Scientist: The target is a RusA family crossover junction endodeoxyribonuclease from Eubacteriales, possibly just one domain of it. Enzymes of this family cut the four-way DNA junctions that form during recombination.

Target sequence: MRIVLNGVPPSLNRFAGRLNGWEYRGEKERWTSAVQWLAKRELARLGRPAAPDFAHVAITYFFPDRRRRDPDNYGGKFLLDGLTKAGAIRDDSFAHIALTVRGDTDRKRPRTEIVVTEGDKK

The binder is a minibinder of 66 residues.

Starting binder sequence: MKLSFKELAELFDEVAAEFELSGEISDEEAEELFQELFFGPDEPVPEFKSLEEFMRYVREWKRRRQ

The predicted pose of the binder on its target:
Amino acid sequence: MRIVLNGVPPSLNRFAGRLNGWEYRGEKERWTSAVQWLAKRELARLGRPAAPDFAHVAITYFFPDRRRRDPDNYGGKFLLDGLTKAGAIRDDSFAHIALTVRGDTDRKRPRTEIVVTEGDKK
Amino acid sequence: MKLSFKELAELFDEVAAEFELSGEISDEEAEELFQELFFGPDEPVPEFKSLEEFMRYVREWKRRRQ
Repeated sequence: MRIVLNGVPPSLNRFAGRLNGWEYRGEKERWTSAVQWLAKRELARLGRPAAPDFAHVAITYFFPDRRRRDPDNYGGKFLLDGLTKAGAIRDDSFAHIALTVRGDTDRKRPRTEIVVTEGDKK
Repeated sequence: MKLSFKELAELFDEVAAEFELSGEISDEEAEELFQELFFGPDEPVPEFKSLEEFMRYVREWKRRRQ
């Protein structure tokens, strides 16, 4: 299955040093809810298949500029939580997914693309 | 008071059921509006007090995009 979100989540380091977590919690709810909703609709379109025992999850971020971004701040936790809640994956553990995260640039259409395919644990 | 993103997504699930029965909005239009509300740059998400109020908002949105 494939879904597209019309934005890129914030870097995790954006929230470092914050005295409260309100901006972080708001972004978490935003991205997890959006992924859940979009994935649920795509699964319904596909006939509501059961989550595979093991899946390959490929996330590609298309950033609006070429500024340096480190992949460990873009691990996709909010997105994986949304996929789990939608039933697209069993959960986000090593037992159930292999995760690939890539960054690219698209100044005109910043976006996040998520592809979930059934796979073998290898 | 503004809806949380979780509450907005739940409202969208209800609206999708209503518009599917009435045929007023396509799946593609529903997704387009969803993306606009969640990731659009232009304004805060409006506060909706009822399903009926949200449905009026969707009809106005559809009129504007034509």

How does it sit?

Colleague: A caution first: a structure prediction model supplies both the poses and the binding outcomes here, and no assay has tested them. In the computed pose, the binder's first two helices lie against a target helix running from about Gly26 to Arg45. From helix 1, the binder's Phe5 packs on target Arg30, Phe12 packs on target Trp37, and Asp13 hydrogen-bonds to Trp37 and forms a salt bridge with target Lys40. From helix 2, Asp27 pairs with target Arg41, Glu31 packs on target Leu38, and Phe34 covers target Ala34, Trp37 and Leu38. The Gln35 side chain hydrogen-bonds to the backbone of target Val4 and Asn6. Phe38 packs on target Ala34, while its backbone hydrogen-bonds to target Arg30. Phe39 nestles among target Leu5, Asn6, Arg30, Trp31 and Ala34.

Scientist: Take a mutant with histidine in place of Phe12 and isoleucine in place of Phe39. The first swaps a greasy ring on target Trp37 for a more polar one; the second puts a smaller, non-aromatic side chain in the Leu5–Trp31 pocket. What happens?

Colleague: Predicted binding is much weaker, so the starting design remains the incumbent. The model no longer places this mutant with confidence, leaving no new contacts to read. Probably the interface misses its greasy aromatic surface, though the pair can't be split.

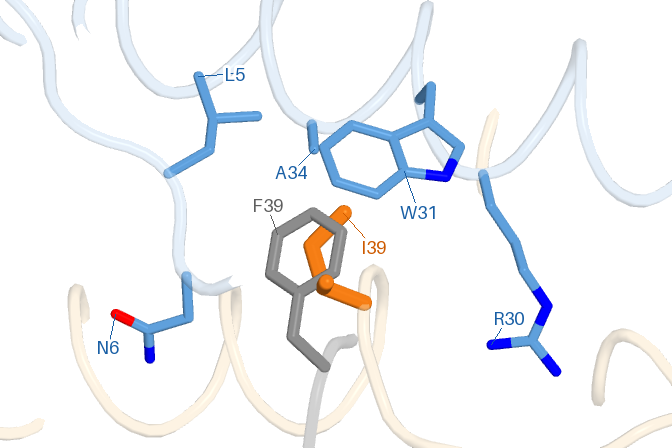
Isoleucine in place of the binder's Phe39, with target residues Leu5, Asn6, Arg30, Trp31 and Ala34; the old side chain is gray, the new one orange and the target blue. These views use one predicted model apiece and draw its polar contacts as dashes; the text goes by what most predictions agree on, which may be fewer bonds.

Scientist: Next, three substitutions in helices 1 and 2: tyrosine in place of Phe12, methionine in place of Ala30, and tyrosine in place of Phe38. Phe12 sits on target Trp37, Ala30 only grazes target Trp37 and Arg41, and Phe38 packs on target Ala34. Both tyrosines keep the ring and add a hydroxyl.

Colleague: The incumbent stands, because this mutant is predicted to bind much more weakly. Again there is no trustworthy pose. The added hydroxyls may sit badly against greasy surface, but the larger side chain at 30 could equally be at fault.

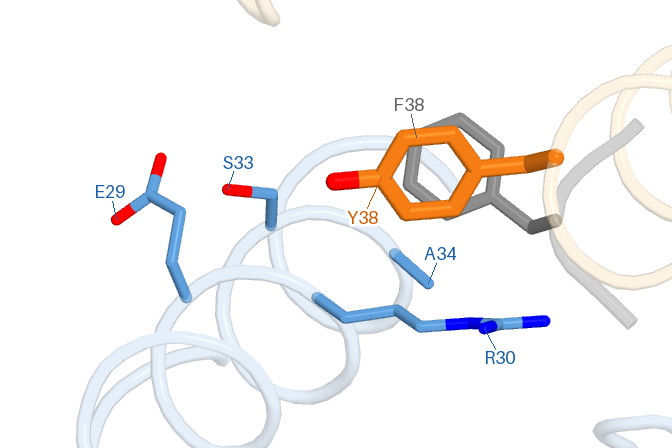
Tyrosine in place of the binder's Phe38, with target residues Glu29, Arg30, Ser33 and Ala34.

Scientist: Now leucine in place of Phe5, proline in place of Asp27, and tyrosine in place of Phe38 again. Phe5 packs on target Arg30, and Asp27 holds a salt bridge with target Arg41. The mutant trades away one ring and one negative charge.

Colleague: Much weaker predicted binding, and the incumbent is kept. The model settles on no reliable arrangement. Losing the charge opposite an arginine is a plausible cost, but so is either of the other changes.

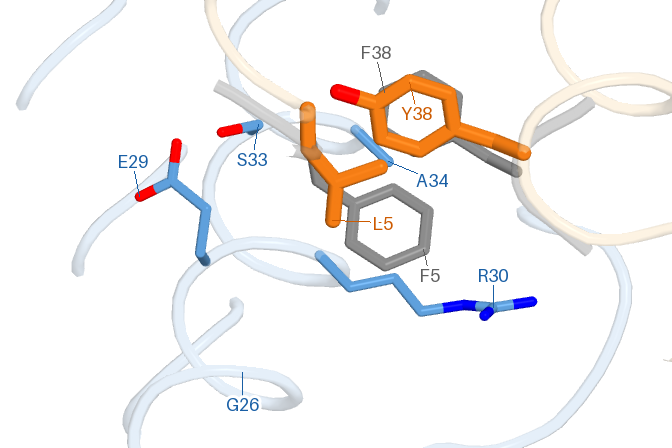
Tyrosine in place of the binder's Phe38 and leucine in place of Phe5, with target residues Gly26, Glu29, Arg30, Ser33 and Ala34.

Scientist: What if position 38 becomes methionine instead, with threonine in place of Pro41? Phe38 packs on target Ala34, with its backbone bonded to target Arg30. Pro41 is in the loop after helix 2 and has no steady contact with the target.

Colleague: Predicted binding is stronger, and this mutant becomes the incumbent. Met38 keeps the backbone hydrogen bond and now packs on target Arg30 as well as Ala34; Thr41 still touches nothing. A long, flexible, greasy side chain probably suits that spot, although Thr41 may contribute too.

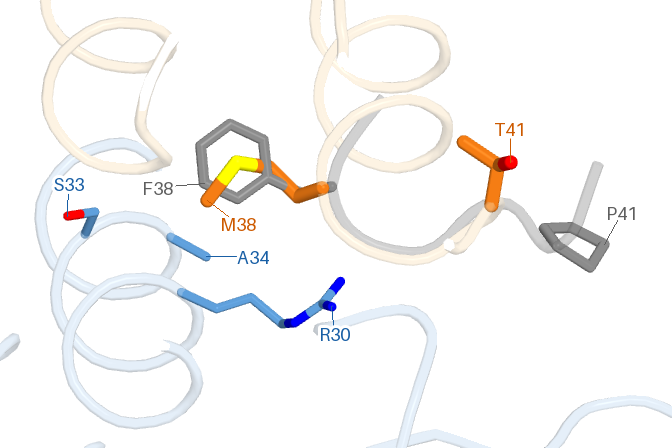
Methionine in place of the binder's Phe38 and threonine in place of Pro41, with target residues Arg30, Ser33 and Ala34.

Scientist: On that background, tyrosine replaces Phe5 and leucine replaces Glu43. Phe5 now packs on target Glu29 and Arg30; Glu43, in the loop, has no steady contact.

Colleague: This one has weaker predicted binding, so it is dropped. Tyr5 keeps target Arg30 but loses its packing on Glu29, and Leu43 remains clear of the target. Elsewhere, the binder's Asp13 gives up target Lys40 and packs on Trp37, while its Glu20 gains a salt bridge with target Arg41. With gains and losses mixed, the contacts don't settle the cause.

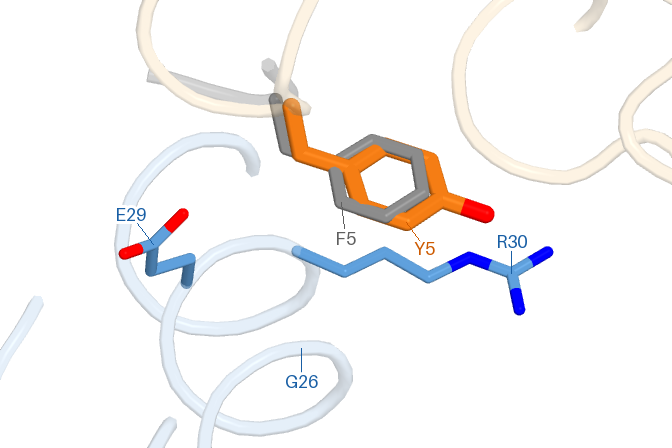
Tyrosine in place of the binder's Phe5, with target residues Gly26, Glu29 and Arg30.

Scientist: Consider a single substitution: tryptophan in place of Phe39, the helix 2 residue packed among target Leu5, Asn6, Arg30, Trp31 and Ala34. It is still aromatic, but bigger.

Colleague: It comes out with weaker predicted binding, and the incumbent holds. Yet Trp39 keeps all five packing contacts and adds a side-chain hydrogen bond to the backbone of target Asn6. The contacts alone don't explain the drop; perhaps the extra bulk strains a pocket that phenylalanine already fills.

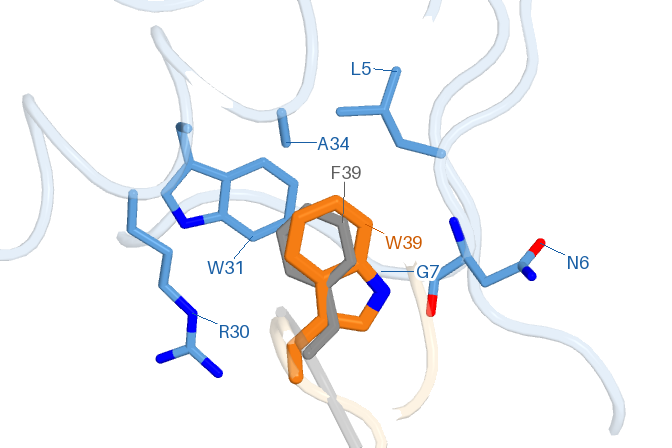
Tryptophan in place of the binder's Phe39, with target residues Leu5, Asn6, Gly7, Arg30, Trp31 and Ala34.

Scientist: Then a triple: aspartate in place of Glu31, isoleucine in place of Met38, and tyrosine in place of Glu43. Glu31 packs on target Trp37 and Leu38, Met38 on target Arg30 and Ala34, and Glu43 on nothing. Aspartate keeps the charge on a shorter side chain; isoleucine is greasy but branched.

Colleague: Weaker, by prediction, so nothing carries forward. Asp31 gains salt bridges with target Arg41 and Arg45 but loses Trp37. Ile38 keeps its backbone bond, yet exchanges target Arg30 for Ser33 in its packing. Tyr43 touches nothing. Elsewhere, the binder's Glu20 pairs with target Arg41, Asp27 pairs with Arg45, and Gln35 packs on Leu38. Lost greasy packing may outweigh the added charge pairs, though no single substitution can be blamed.

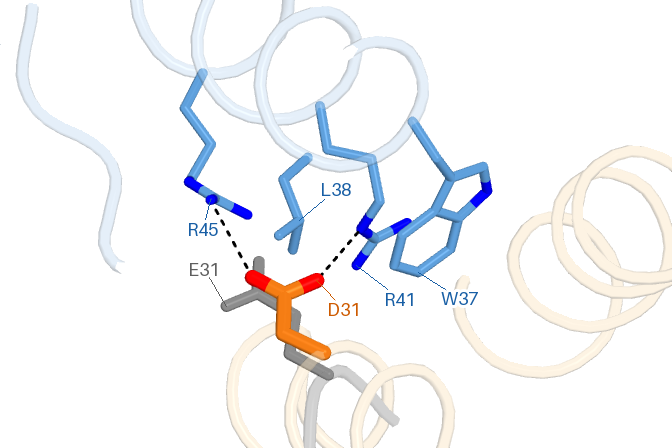
Aspartate in place of the binder's Glu31, with target residues Trp37, Leu38, Arg41 and Arg45.

Scientist: Tyrosine for Phe5 returns, this time with glutamate in place of Asp13. Phe5 packs on target Glu29 and Arg30; Asp13 hydrogen-bonds to target Trp37 and pairs with Lys40. The charge at 13 stays, on a longer side chain.

Colleague: Predicted binding is essentially unchanged, so the incumbent keeps its place. Tyr5 again packs on target Arg30 alone. Glu13 retains the salt bridge with Lys40 but not the hydrogen bond to Trp37. The preserved negative charge may be what keeps this mutant level.

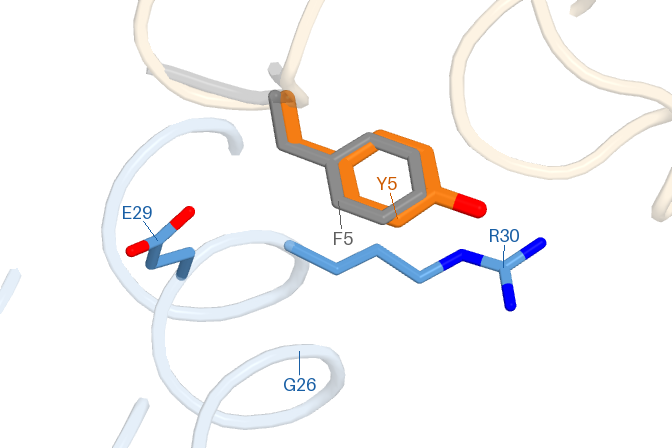
Tyrosine in place of the binder's Phe5, with target residues Gly26, Glu29 and Arg30.

Scientist: And tyrosine at 5 alongside glutamine in place of Lys6 and lysine in place of Gln35? Lys6 only brushes target Glu29 and Ser33. Gln35 bonds to the backbone of target Val4 and Asn6 and packs on Leu5 and Asn6.

Colleague: The mutant falls behind, with weaker predicted binding. Tyr5 keeps both packing contacts and adds a hydrogen bond to target Arg30, and Gln6 packs on Glu29. Lys35, however, bonds only to the backbone of Val4, and packs on Asn6 and Leu38 rather than Leu5. The missing bond to Asn6 is a likely cost, but the three changes arrive together.

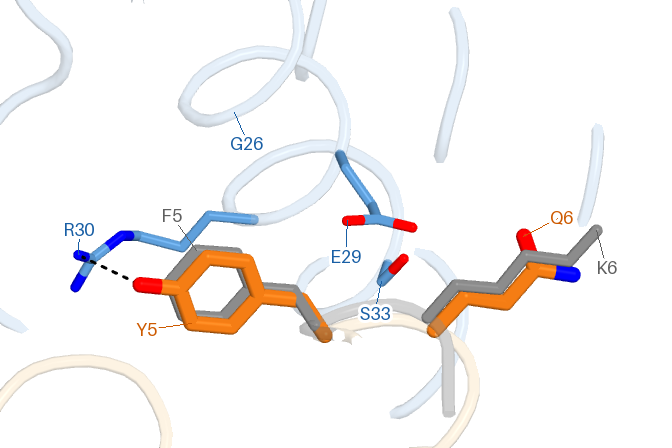
Tyrosine in place of the binder's Phe5 and glutamine in place of Lys6, with target residues Gly26, Glu29, Arg30 and Ser33.

Scientist: Here three phenylalanines change at once: isoleucine in place of Phe12, leucine in place of Phe34, and tyrosine in place of Phe39. They pack, respectively, on target Trp37; on Ala34 and Trp37; and on the pocket from Leu5 to Ala34.

Colleague: Predicted binding is much weaker, and the incumbent is untouched. No dependable pose emerges. Two rings vanish and the third gains a polar group, so a loss of aromatic, greasy contact is the natural inference, without saying which position matters most.

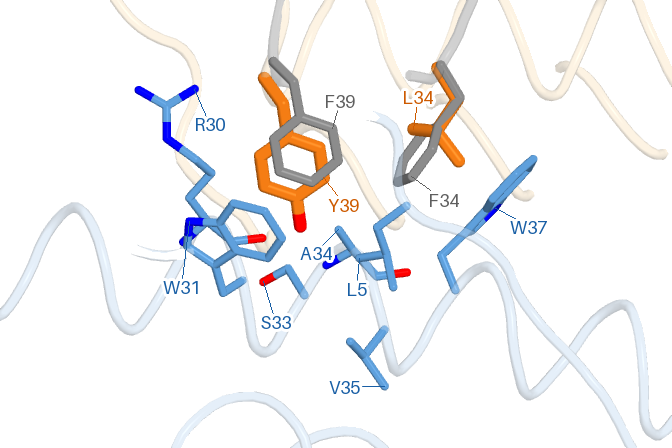
Tyrosine in place of the binder's Phe39 and leucine in place of Phe34, laid onto the earlier design's pose, with target residues Leu5, Arg30, Trp31, Ser33, Ala34, Val35 and Trp37.

Scientist: Away from the interface, leucine replaces Phe54 in helix 3, which has no steady contact with the target. One greasy side chain gives way to a smaller one.

Colleague: Predicted binding is stronger, and Leu54 joins the incumbent. It still doesn't reach the target, but elsewhere the binder's Asp13 packs on target Trp37, Glu20 pairs with Arg41, and Asp27 pairs with Arg45. The benefit looks indirect, perhaps through how the binder's own helices pack; the contacts can't confirm that.

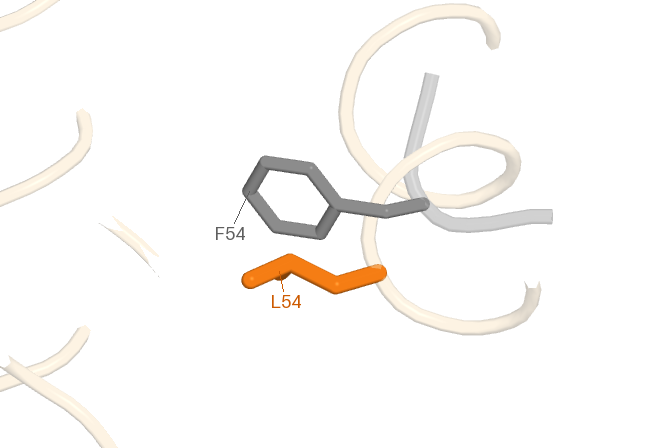
Leucine in place of the binder's Phe54, with no target residue close enough to be drawn.

Scientist: Another single change: glutamine in place of Phe34, the helix 2 ring that covers target Ala34, Trp37 and Leu38. It is polar where the old residue is greasy.

Colleague: The prediction is much weaker binding, and the incumbent stays. The model loses its confident placement altogether. As this is the only substitution, the loss belongs to position 34: a polar side chain probably can't replace greasy cover over Trp37 and Leu38.

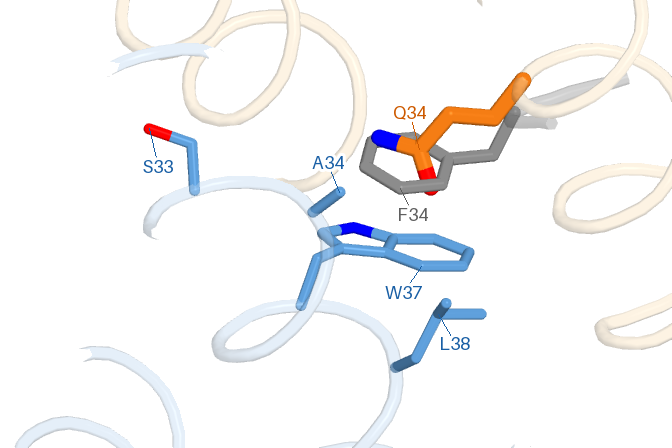
Glutamine in place of the binder's Phe34, laid onto the earlier design's pose, with target residues Ser33, Ala34, Trp37 and Leu38.

Scientist: What about glutamine in place of Phe5, tryptophan in place of Phe12, and tryptophan in place of Glu20, all in helix 1? Phe5 packs on target Glu29 and Arg30, Phe12 on Trp37, and Glu20 forms a salt bridge with Arg41.

Colleague: Much weaker predicted binding; the incumbent survives. With no credible pose, there are no new contacts to compare. Removing the negative charge facing Arg41 probably hurts, but the polar residue at 5 and the bulkier ring at 12 are equally open to suspicion.

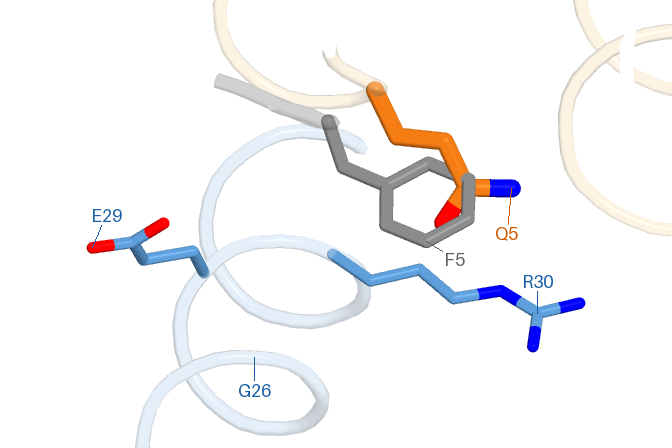
Glutamine in place of the binder's Phe5, with target residues Gly26, Glu29 and Arg30.

Scientist: Tryptophan in place of Phe39 comes round again, now on the background with Leu54. Phe39 still packs on target Leu5, Asn6, Arg30, Trp31 and Ala34.

Colleague: Predicted binding is weaker here too, so phenylalanine remains. This time Trp39 packs only on target Leu5, Trp31 and Ala34, and the binder's Asp27 loses its salt bridge with Arg45. Too much bulk for the pocket is a fair inference, and it fits both backgrounds.

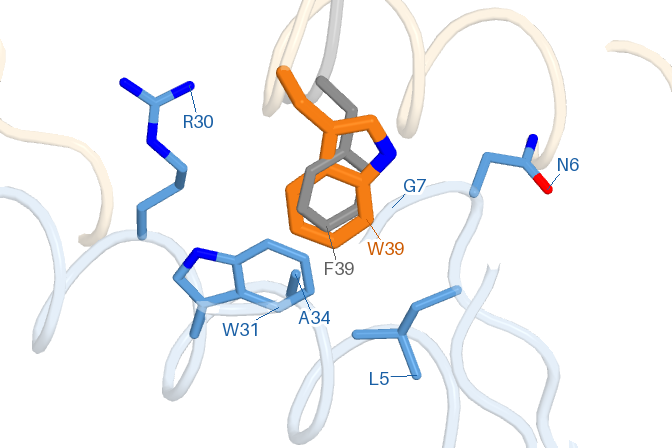
Tryptophan in place of the binder's Phe39, with target residues Leu5, Asn6, Gly7, Arg30, Trp31 and Ala34.

Scientist: Now glutamate in place of Asp13, arginine in place of Ala17, and leucine in place of Glu43. Asp13 hydrogen-bonds to and packs on target Trp37; Ala17, also in helix 1, and Glu43, in the loop, have no steady contact. The arginine would face a target surface already rich in arginine.

Colleague: The mutant takes over as the incumbent, with stronger predicted binding. Glu13 keeps the hydrogen bond to Trp37 and gains a salt bridge with target Arg41. Arg17 merely grazes Arg41, and Leu43 stays clear. The new charge pair is a reasonable explanation, but credit is shared among three substitutions.

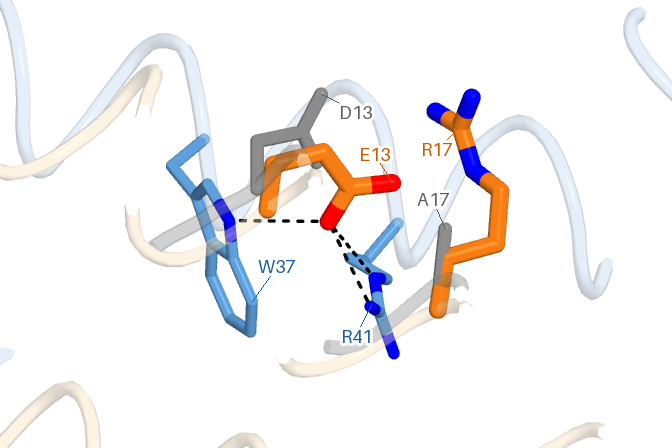
Glutamate in place of the binder's Asp13 and arginine in place of Ala17, with target residues Trp37 and Arg41.

Scientist: Three more sit off the interface: leucine in place of Phe19 in helix 1, aspartate in place of Glu29 in helix 2, and alanine in place of Glu60 in helix 3. None of the old residues steadily touches the target.

Colleague: Predicted binding is stronger, and all three substitutions are carried forward. None of the new residues touches the target either, so the contacts offer no explanation. An effect on the binder's own fold is possible, but unproven.

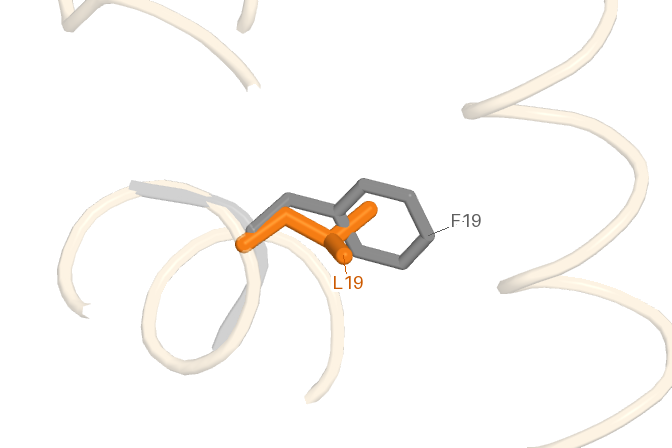
Leucine in place of the binder's Phe19, with no target residue close enough to be drawn.

Scientist: Back at the interface, tryptophan replaces Phe5, valine replaces Ala9, and aspartate replaces Glu13. Phe5 packs on target Glu29 and Arg30, Ala9 brushes Ser33 and Trp37, and Glu13 bonds to Trp37 and pairs with Arg41.

Colleague: No real change in predicted binding, so the incumbent is retained. Trp5 adds packing on target Gly26 and a backbone hydrogen bond to Glu29. Val9 packs on Ser33 and Trp37, and the binder's Lys6 gains contact with Glu29. Against that, Asp13 loses the Arg41 salt bridge, Glu31 loses Trp37, and Phe39 loses Arg30. The gains and losses may simply cancel.

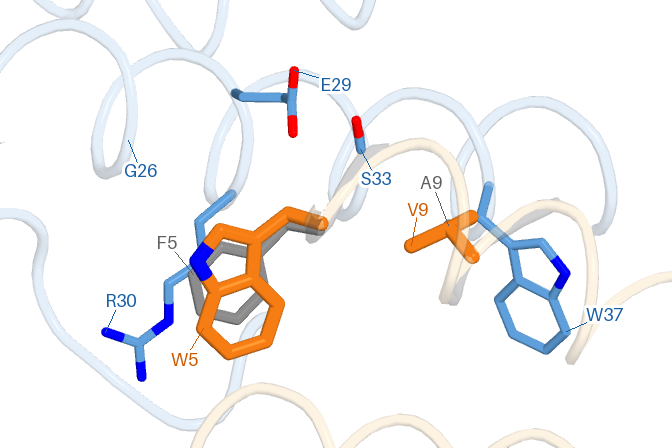
Tryptophan in place of the binder's Phe5 and valine in place of Ala9, with target residues Gly26, Glu29, Arg30, Ser33 and Trp37.

Scientist: Last, proline in place of Asp27 and alanine in place of Arg56. Asp27 forms salt bridges with target Arg41 and Arg45; Arg56, in helix 3, touches nothing on the target.

Colleague: Predicted binding holds level, and the incumbent stays. Pro27 only skims target Arg41, Ala56 has no contact, and the binder's Glu31 loses its salt bridge with Arg45. Other acids, Glu13 and Glu20, still face Arg41, which may cushion the loss.

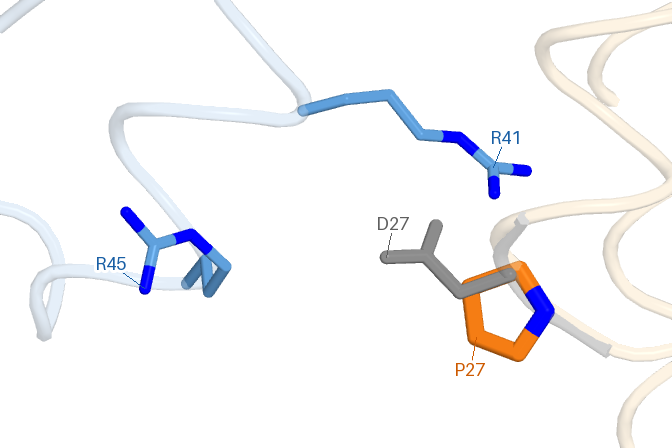
Proline in place of the binder's Asp27, with target residues Arg41 and Arg45.

Scientist: So which design is best overall?

Colleague: The one that gains Leu19, Asp29 and Ala60 on top of Met38, Thr41, Leu54, Glu13, Arg17 and Leu43. Its predicted binding is much stronger than the starting design's, and its modelled interface is confident.

Final binder sequence: MKLSFKELAELFEEVARELELSGEISDEDAEELFQELMFGTDLPVPEFKSLEELMRYVRAWKRRRQ

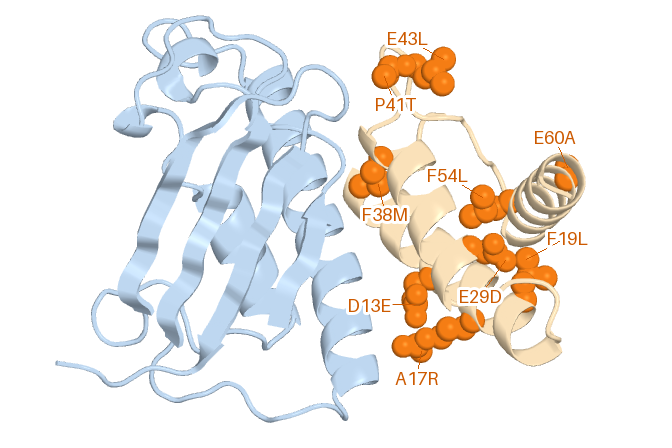
The whole final complex, with the target pale blue, the binder pale orange, and the side chains that differ from the start shown as orange spheres.

Scientist: What does this target want from a binder?

Colleague: The predictions favor greasy aromatic cover over the target's helix. Phenylalanine at 34 has the clearest case, since glutamine alone undoes the confident pose. Phenylalanine at 39 suits the pocket around Leu5 and Trp31; tryptophan alone is weaker on two backgrounds. At 12, facing Trp37, every mutant that replaces phenylalanine is much weaker, but always alongside other changes.

Position 38 seems to want a long, flexible, greasy side chain such as methionine; tyrosine and isoleucine appear only in weaker mutants, never alone. Position 5 is more forgiving: tyrosine and tryptophan can each appear without a predicted loss, while leucine and glutamine appear only in mutants that fail badly. Keep glutamine at 35 for its bonds to the target's Val4 and Asn6 backbone, with the caution that lysine there is tested only in company.

Around target Arg41 and Arg45, favor acids at 13, 20, 27 and 31. Either acid serves at 13, and 27 seems replaceable when the others remain. More salt bridges don't guarantee stronger predicted binding, so don't buy them with greasy contact. Finally, leave room for changes away from the interface: leucine at 54 helps on its own, for reasons the contacts don't show. Above all, avoid polar replacements under Trp37 and Leu38, and extra bulk at 39.